Fitting a helical minibinder to the endoribonuclease YbeY

This site on the endoribonuclease YbeY posed a mixed chemical problem. Hydrophobic side chains on its strands and an adjoining helix lay among acidic and basic ones, so a binder had to cover greasy surface while accommodating the charges around it. Every structure here was computed, and every verdict on binding was drawn from those models rather than from measurement.

The target sequence: MKINVEIIRTYQDWKNHKFINKLLVKKVACAILSRYKNFKGVARFELAILLTDNNEMLNLNSQFCGKGKATNVLSFPDIELDFRHLLEFTPNVGYMYLGDIAFGYEIIQSEAISQNKSFRDHFIHLLVHSILHLLGFDHQNDEEATIMENLEVEILKDFAIVSPY

The starting 72-residue minibinder: MKSREEWEEEVKRIMKKFLEEEGVTEEELLVDMDEDERTELMQKLAEKYGPEAFLMFRYYVKKLRERRRRKE

Structure prediction before any mutation:
């Protein structure tokens, strides 16, 4: 499975976390995508990561979601997918763009501290969570939340991260 | 406050000018560039235009891919 990852860092504090690199993102994306046999024929996936700050997250959230607040993560899917019918989706054989994800440093750091988690474990959980959003998972009701959370827990085992739930 | 259409037109103008300055064709960007080359190019754009460069680059590439698919 070939996964191309583009990472842009626009806030210097992200450089303190060397574990955040293209290899990590590819590993997480592969762990998720490999669960669905219909994706195995895709020659190349692509996704893009913006590692930024509260100011840019506020701008993005206002511009694209109509919310005047910074947030921890924003996911921008390329294709509107239904997670209940992922196996029925026929991807382009040559190429599939998953979408874009933006991470805001300060809120993620604050959340990790307040939840008594390492920055690494919290970030990897948010990365798993955001890639699932690109695939159409959501948590608008208790059933959807349970399905998504159970999948996150299974994926996080590959990274030695205990259930955040 | 810019409309979506005004933003999209500005992005096209900026990206065309940027790629010309970098000596990069649209075919090179879509087909020939590897992952590291595109990341370096996106980083140069971000140095010039700030964090909005991320969305400008992704939007522009998406539109080029859509146009290319229609030609098949």
């Amino acid at each position: 499975m070939k996964i191309n990852v583009e990472i842009i860092r626009t806030y210097q504090d992200w450089k303190n976390h060397k574990f955040i690199n293209k290899l990590l993102v590819k590993k997480v994306a592969c762990a998720i995508l490999s669960r669905y046999k219909n994706f195995k024929g895709v020659a190349r996936f692509e996704l893009a990561i913006l590692l930024t700050d509260n100011n840019e997250m506020l701008n993005l959230n206002s511009q694209f979601c109509g919310k005047g607040k910074a947030t921890n993560v924003l996911s921008f899917p390329d294709i509107e997918l239904d997670f209940r019918h992922l196996l029925e989706f026929t991807p382009n054989v040559g190429y599939m763009y998953l979408g874009d994800i933006a991470f805001g440093y300060e809120i993620i750091q604050s959340e990790a501290i307040s939840q008594n988690k390492s920055f690494r474990d919290h970030f990897i959980h948010l990365l798993v969570h955001s890639i699932l959003h690109l695939l159409g998972f959501d948590h608008q009701n208790d059933e959807e939340a349970t399905i998504m959370e159970n999948l996150e827990v299974e994926i996080l085992k590959d990274f030695a991260i205990v259930s955040p739930y | 406050m810019k409309s979506r259409e005004e933003w999209e037109e500005e992005v096209k103008r900026i990206m065309k000018k940027f790629l010309e300055e970098e000596g990069v064709t649209e075919e090179e960007l879509l087909v020939d560039m590897d992952e590291d080359e595109r990341t370096e190019l996106m980083q140069k754009l971000a140095e010039k235009y700030g964090p909005e460069a991320f969305l400008m680059f992704r939007y522009y590439v998406k539109k080029l891919r859509e146009r290319r698919r229609r030609k098949e």

The binder initially met the target with its third and fourth helices. Each round made substitutions in the baseline, the best design up to that point.

Round 1 introduced p.Leu55Phe, and predicted affinity improved greatly. In the binder's fourth helix, leucine had touched target Leu60 and Phe64. Phenylalanine kept Leu60, gave up Phe64 and reached Leu50 and Phe76, suggesting that the larger ring filled this hydrophobic patch better. Binder Gln43 also gained contacts with target Ile8 and the backbone of Arg9. This variant became the baseline.

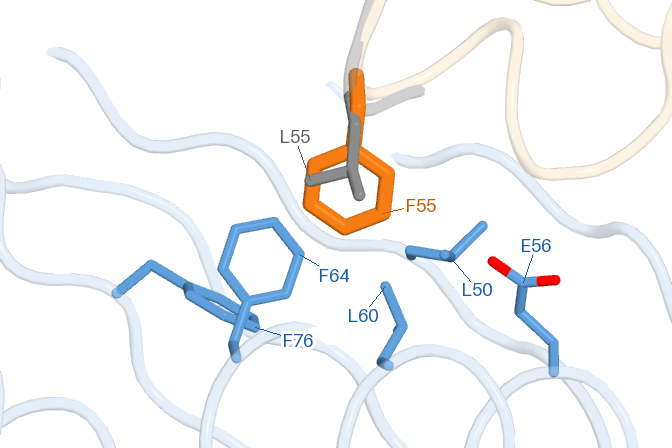
The p.Leu55Phe site near target Leu50, Leu60, Phe64 and Phe76, with the old side chain gray, the new one orange and target residues blue. The close-ups each come from a single predicted structure, whose polar contacts are dashed; the text follows the consensus of the predictions, so the two can differ.

Round 2 changed the binder by p.Phe54Tyr/p.Phe55His/p.Arg58His, and the computed outcome was a steep decline. The phenylalanines had covered hydrophobic residues, including target Leu50, while Arg58 had paired with target Asp100. The variant could not be placed reliably. More polar rings and a lost charge were plausible causes, though inseparable here.

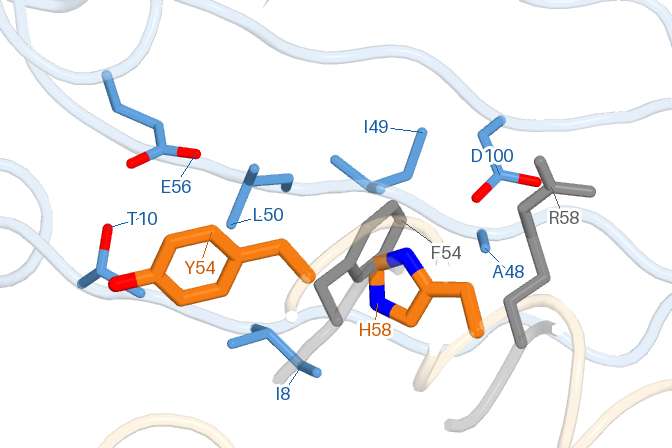
The p.Arg58His and p.Phe54Tyr sites beside target Ile8, Ala48, Leu50 and Asp100.

Relative to the baseline, p.Asp36Asn/p.Lys62Ala/p.Arg65Met in round 3 probably bound far worse. The original side chains had formed salt bridges with target Lys22, Asp78 and Glu46, respectively. All the replacements were neutral and no dependable pose emerged, hinting that these charge pairs mattered collectively.

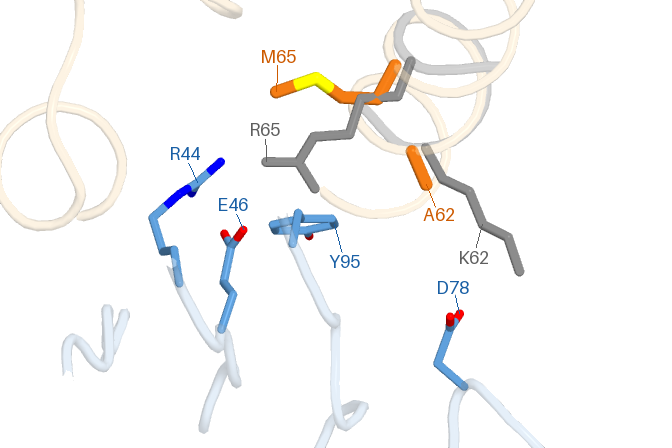
The p.Arg65Met and p.Lys62Ala sites with target Arg44, Glu46, Asp78 and Tyr95.

For round 4's p.Glu35Asp/p.Met42Glu/p.Arg58His variant, modelled affinity fell sharply, leaving its position uncertain. Binder Glu35 had reached target Lys26 and the Val5 backbone, which a shorter aspartate might miss. Glutamate at 42 put an acid where methionine had touched target Glu6 and Ile8, and Arg58 was again removed. Any of these could have contributed.

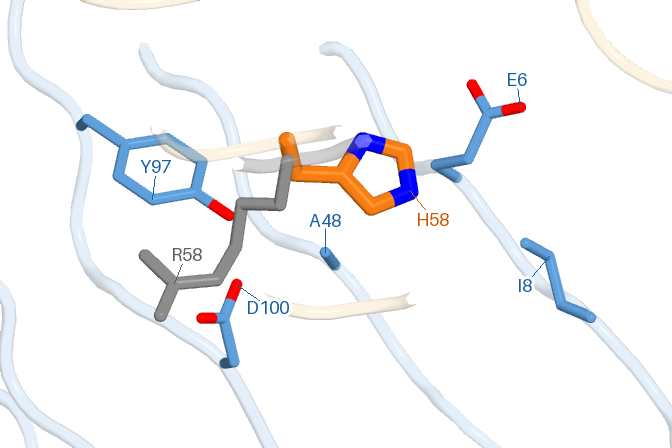
The p.Arg58His site with target Glu6, Tyr97 and Asp100.

In round 5, p.Phe55Val rendered the binder much less sticky toward the target in the prediction, with no convincing pose. Valine was hydrophobic but presumably too short to span target Leu50, Leu60 and Phe76. Together with the leucine comparison, this suggested that the position rewarded reach as well as greasiness.

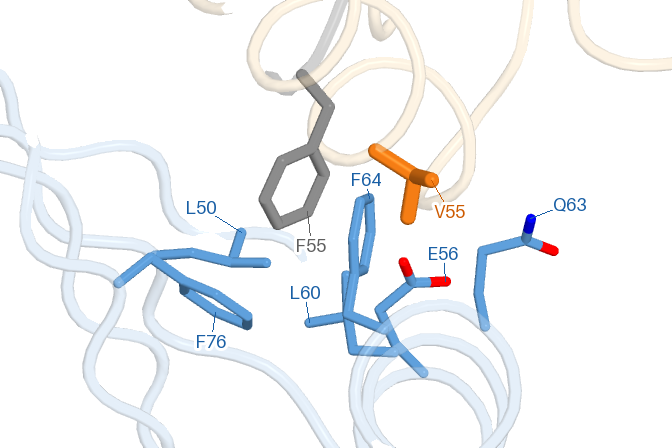
The p.Phe55Val site facing target Leu50, Leu60 and Phe76.

Round 6 placed p.Met42Ala on the binder, and predicted binding went up. Methionine in the third helix had rested against target Glu6 and Ile8, whereas alanine only grazed Ile8. Elsewhere, binder Glu35, Pro51 and Phe54 gained contacts with target Val5, Leu50 and Glu6, respectively, while packing on Asp100 and a salt bridge from binder Arg38 to Glu46 were lost. Removing bulk may have let the helices settle more favorably. The substitution was kept.

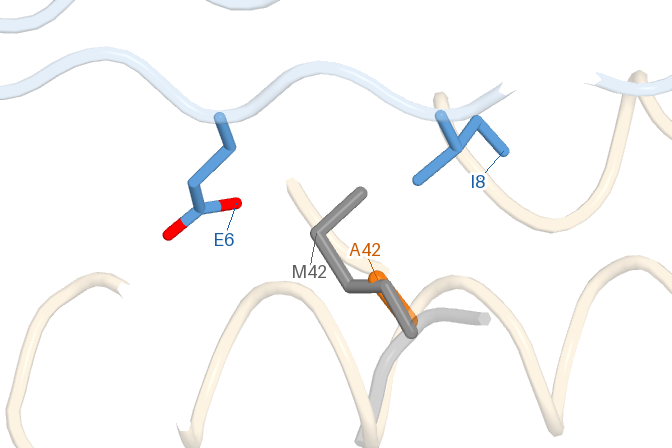
The p.Met42Ala site opposite target Glu6 and Ile8.

With p.Pro51Tyr/p.Arg58Tyr in round 7, computed affinity diminished severely, and the complex became ill-defined. Binder Pro51 had nestled against target Thr10, Leu50 and Glu56, where tyrosine might not fit. Arg58 had by then paired with target Glu6 and Glu46, salt bridges that a neutral ring could not reproduce.

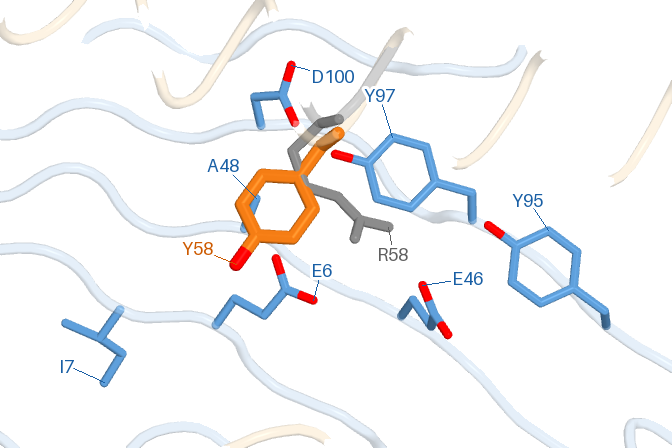
The p.Arg58Tyr site among target Glu6, Glu46, Ala48 and Tyr97.

Round 8 made the change p.Glu35Tyr/p.Phe54Leu/p.Phe55Asp, and the predicted result was a large decline, without a credible binding mode. It removed the acid facing target Lys26, shrank the ring lying on the strands and put a charge against target Leu50, Leu60 and Phe76. Burying a carboxylate is usually costly, but this combination could not apportion blame.

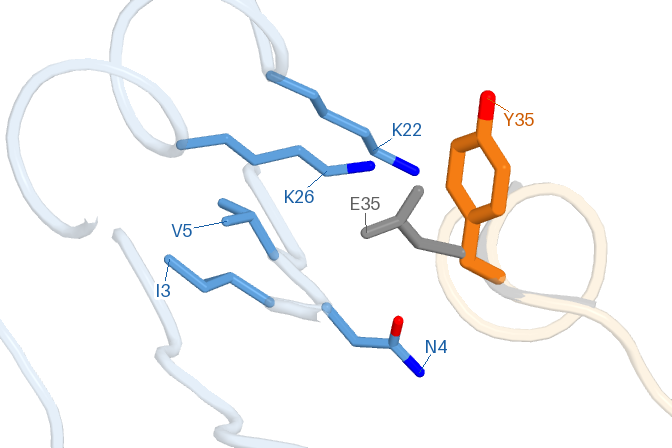
The p.Glu35Tyr site near target Asn4, Val5, Lys22 and Lys26.

Compared with the baseline, p.Ser3Thr/p.Arg38Leu in round 9 probably bound far better. Neither residue at binder position 3 made lasting target contact. At 38, a salt bridge to target Glu6 gave way to a light touch from leucine. Binder Glu52 gained packing on target Leu60 while nearing the like-charged Glu56, and binder Arg65 lost its hydrogen bond to Tyr95. These contacts did not readily explain the gain, and neither substitution was tested alone. Both were carried forward.

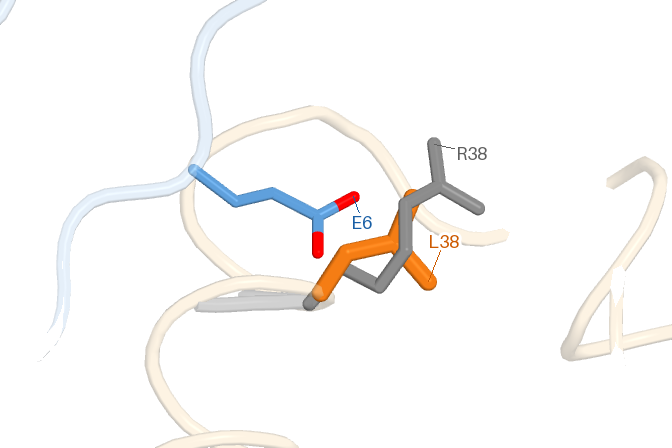
The p.Arg38Leu site beside target Glu6.

For p.Phe54Thr in round 10, expected affinity dropped steeply. The binder's ring had stretched across target Glu6, Ile8, Ala48, Ile49 and Leu50. Small, polar threonine probably left that strand surface uncovered, and this substitution alone was enough to lose a well-defined pose.

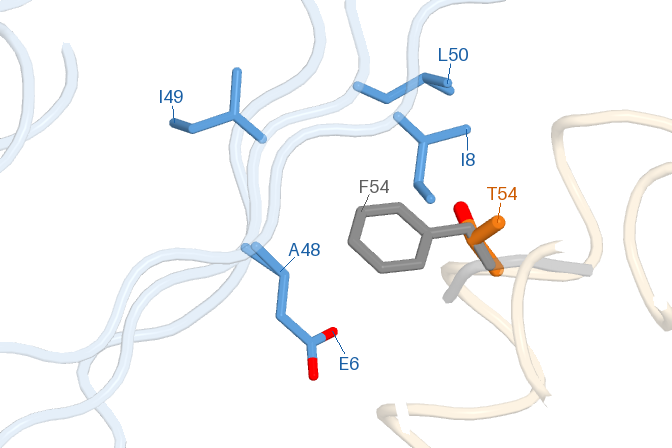
The p.Phe54Thr site over target Glu6, Ile8, Ala48, Ile49 and Leu50.

In round 11, p.Lys2Glu/p.Phe54Ile/p.Arg65Val made the modelled binder far less adherent, with no trustworthy placement. Binder Lys2 had made a backbone hydrogen bond with target Gln63, so the effect of its charge reversal was unclear. Isoleucine lacked the broad face of Phe54, and valine could not replace the salt bridge from Arg65 to target Glu46.

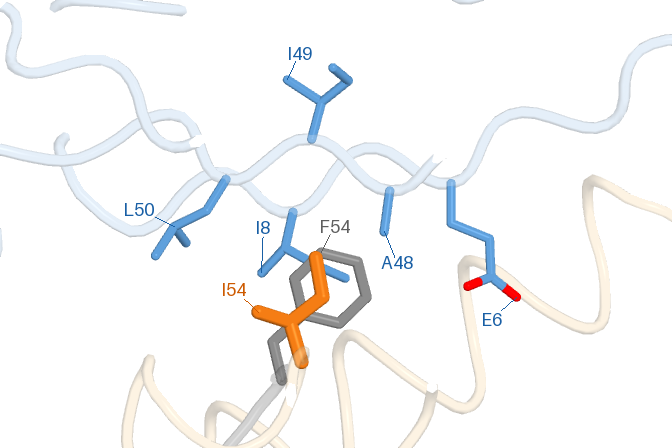
The p.Phe54Ile site with target Ile8, Ala48 and Leu50.

Round 12 put p.Leu30Ile on the binder, and predicted binding stayed about level. Neither isomer, in the second helix, held a contact with the target. The baseline was unchanged.

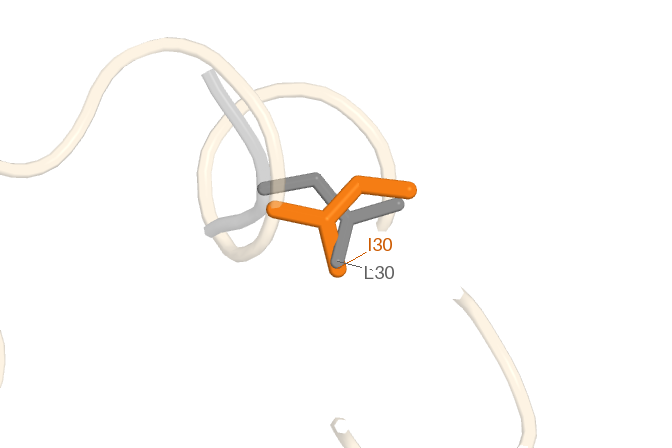
The p.Leu30Ile site, with no target residue close enough to draw.

Under p.Gln43Leu in round 13, computed affinity diminished greatly. Leucine still touched target Ile8 but could not make glutamine's hydrogen bond to the Arg9 backbone. The pose shifted, and binder Glu35 lost its hold on target Asn4 and the Val5 backbone while meeting Tyr95. The amide therefore seemed to help keep the third helix in register.

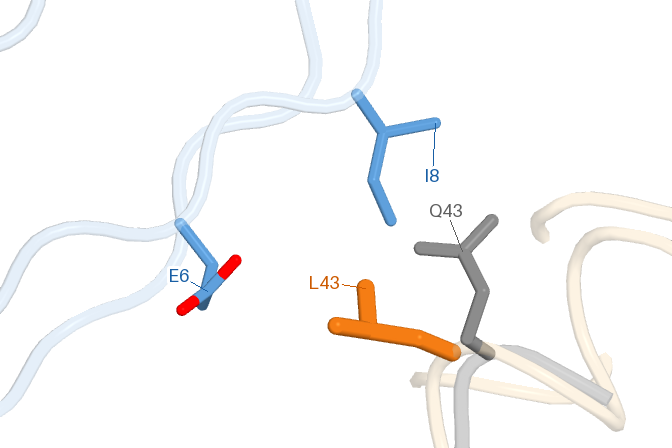
The p.Gln43Leu site near target Glu6 and Ile8.

Round 14 altered the binder by p.Thr39Leu/p.Ala42Ile/p.Phe54Trp, and the prediction was a heavy loss of binding. Leucine removed the hydroxyl that had bonded to target Lys22, isoleucine restored bulk near Glu6 and Ile8, and tryptophan enlarged the ring on the strands. Crowding might explain why no clear pose survived.

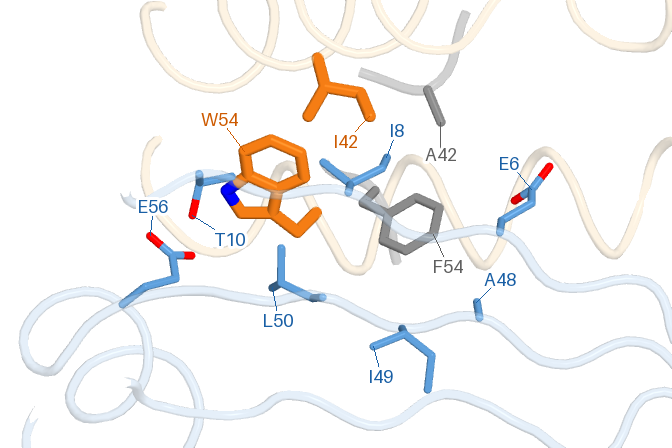
The p.Phe54Trp and p.Ala42Ile sites against target Glu6, Ile8, Ala48 and Leu50.

Relative to the baseline, p.Glu20Lys in round 15 probably bound about the same. This first-helix position had no persistent target contact with either charge, and the substitution was not adopted.

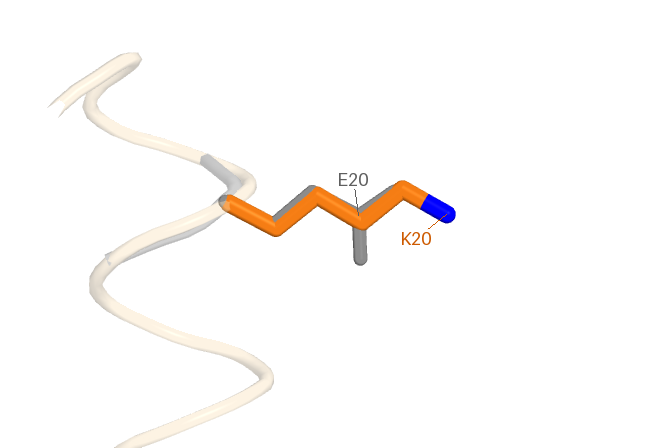
The p.Glu20Lys site, with no target residue within drawing range.

For round 16's p.Met1Tyr/p.Glu52Asp variant, predicted affinity declined sharply. Tyrosine lost methionine's contact with target Gln63. The shorter aspartate lost glutamate's hydrogen bonds with target Asn59 and Glu56 and its packing on Leu60, yet remained near the negative charge of Glu56. Binder Trp7 and Phe55 also parted from target Phe64 and Phe76, respectively. Together, the substitutions apparently loosened the grip around the target helix.

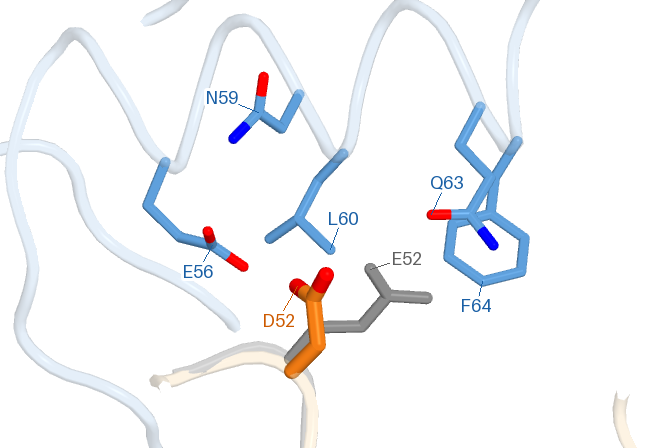
The p.Glu52Asp site beside target Glu56, Asn59 and Leu60.

In round 17, p.Glu20Lys/p.Leu30Ile/p.Val61Ile rendered the binder stickier in the model. None of these positions steadily touched the target before or after, so contacts offered no explanation. The first two substitutions had each been neutral alone, which left Ile61 or the combination as candidates, perhaps acting through the binder's own packing. All three entered the baseline.

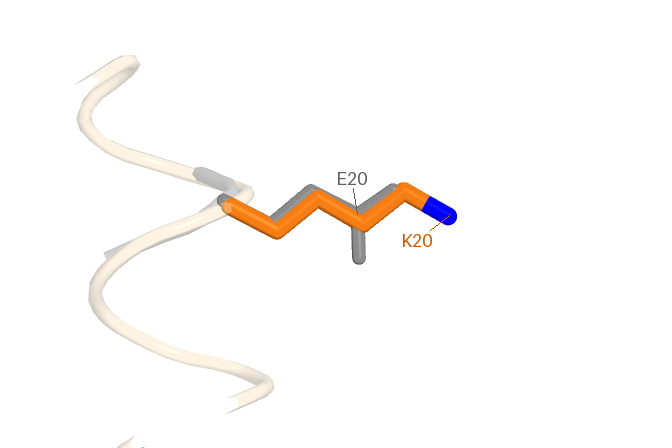
The p.Glu20Lys site, drawn without target residues because none lies close enough.

Round 18 placed p.Glu35Leu/p.Pro51His/p.Arg65Asn on the binder, and expected binding went far down, with the pose unresolved. Leucine could not keep the polar links to target Lys26 and the Val5 backbone, histidine added bulk near Thr10 and Leu50, and asparagine lacked the charge to pair with Glu46. Their separate effects remained unknown.

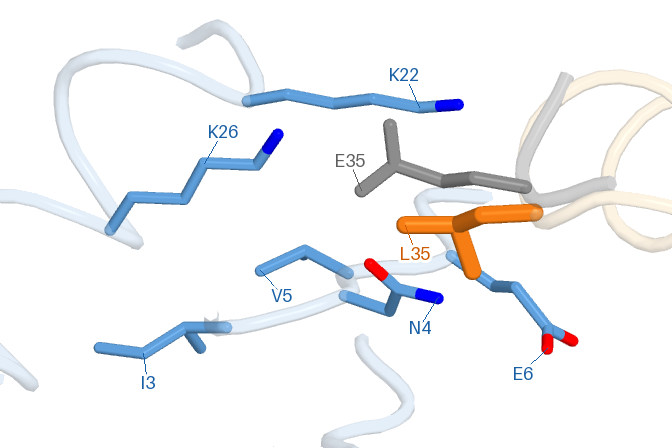
The p.Glu35Leu site with target Asn4, Val5, Lys22 and Lys26.

The best design came from round 17 and carried p.Ser3Thr/p.Glu20Lys/p.Leu30Ile/p.Arg38Leu/p.Met42Ala/p.Leu55Phe/p.Val61Ile. It had a confidently modelled interface and was predicted to bind far better than the start.

Its sequence: MKTREEWEEEVKRIMKKFLKEEGVTEEELIVDMDEDELTELAQKLAEKYGPEAFFMFRYYIKKLRERRRRKE

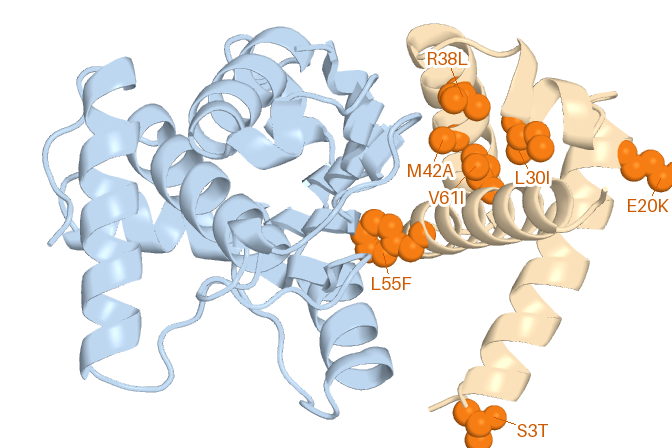
The whole final complex, with the target pale blue, the binder pale orange and side chains differing from the start as orange spheres.

Overall, the predictions favored phenylalanines at binder positions 54 and 55, one covering target Ile8, Ala48 and Leu50, the other reaching Leu50, Leu60 and Phe76. They also favored small alanine at 42 and a hydrogen-bonding glutamine at 43 facing the target's Arg9 backbone. Leucine at 38 suited the model, although it arrived with another substitution.

Less certainly, since these residues changed only in combinations, the predictions favored keeping binder Glu35, Asp36 and Thr39 toward the target's Lys22 and Lys26 patch, and Arg58, Lys62 and Arg65 toward its Glu6, Glu46 and Asp78. The same caution applied to compact Pro51 and long-reaching Glu52 beside the target helix. The models argued against shrinking either aromatic ring, trading the amide at 43 for a hydrophobe, or removing several salt bridges at once.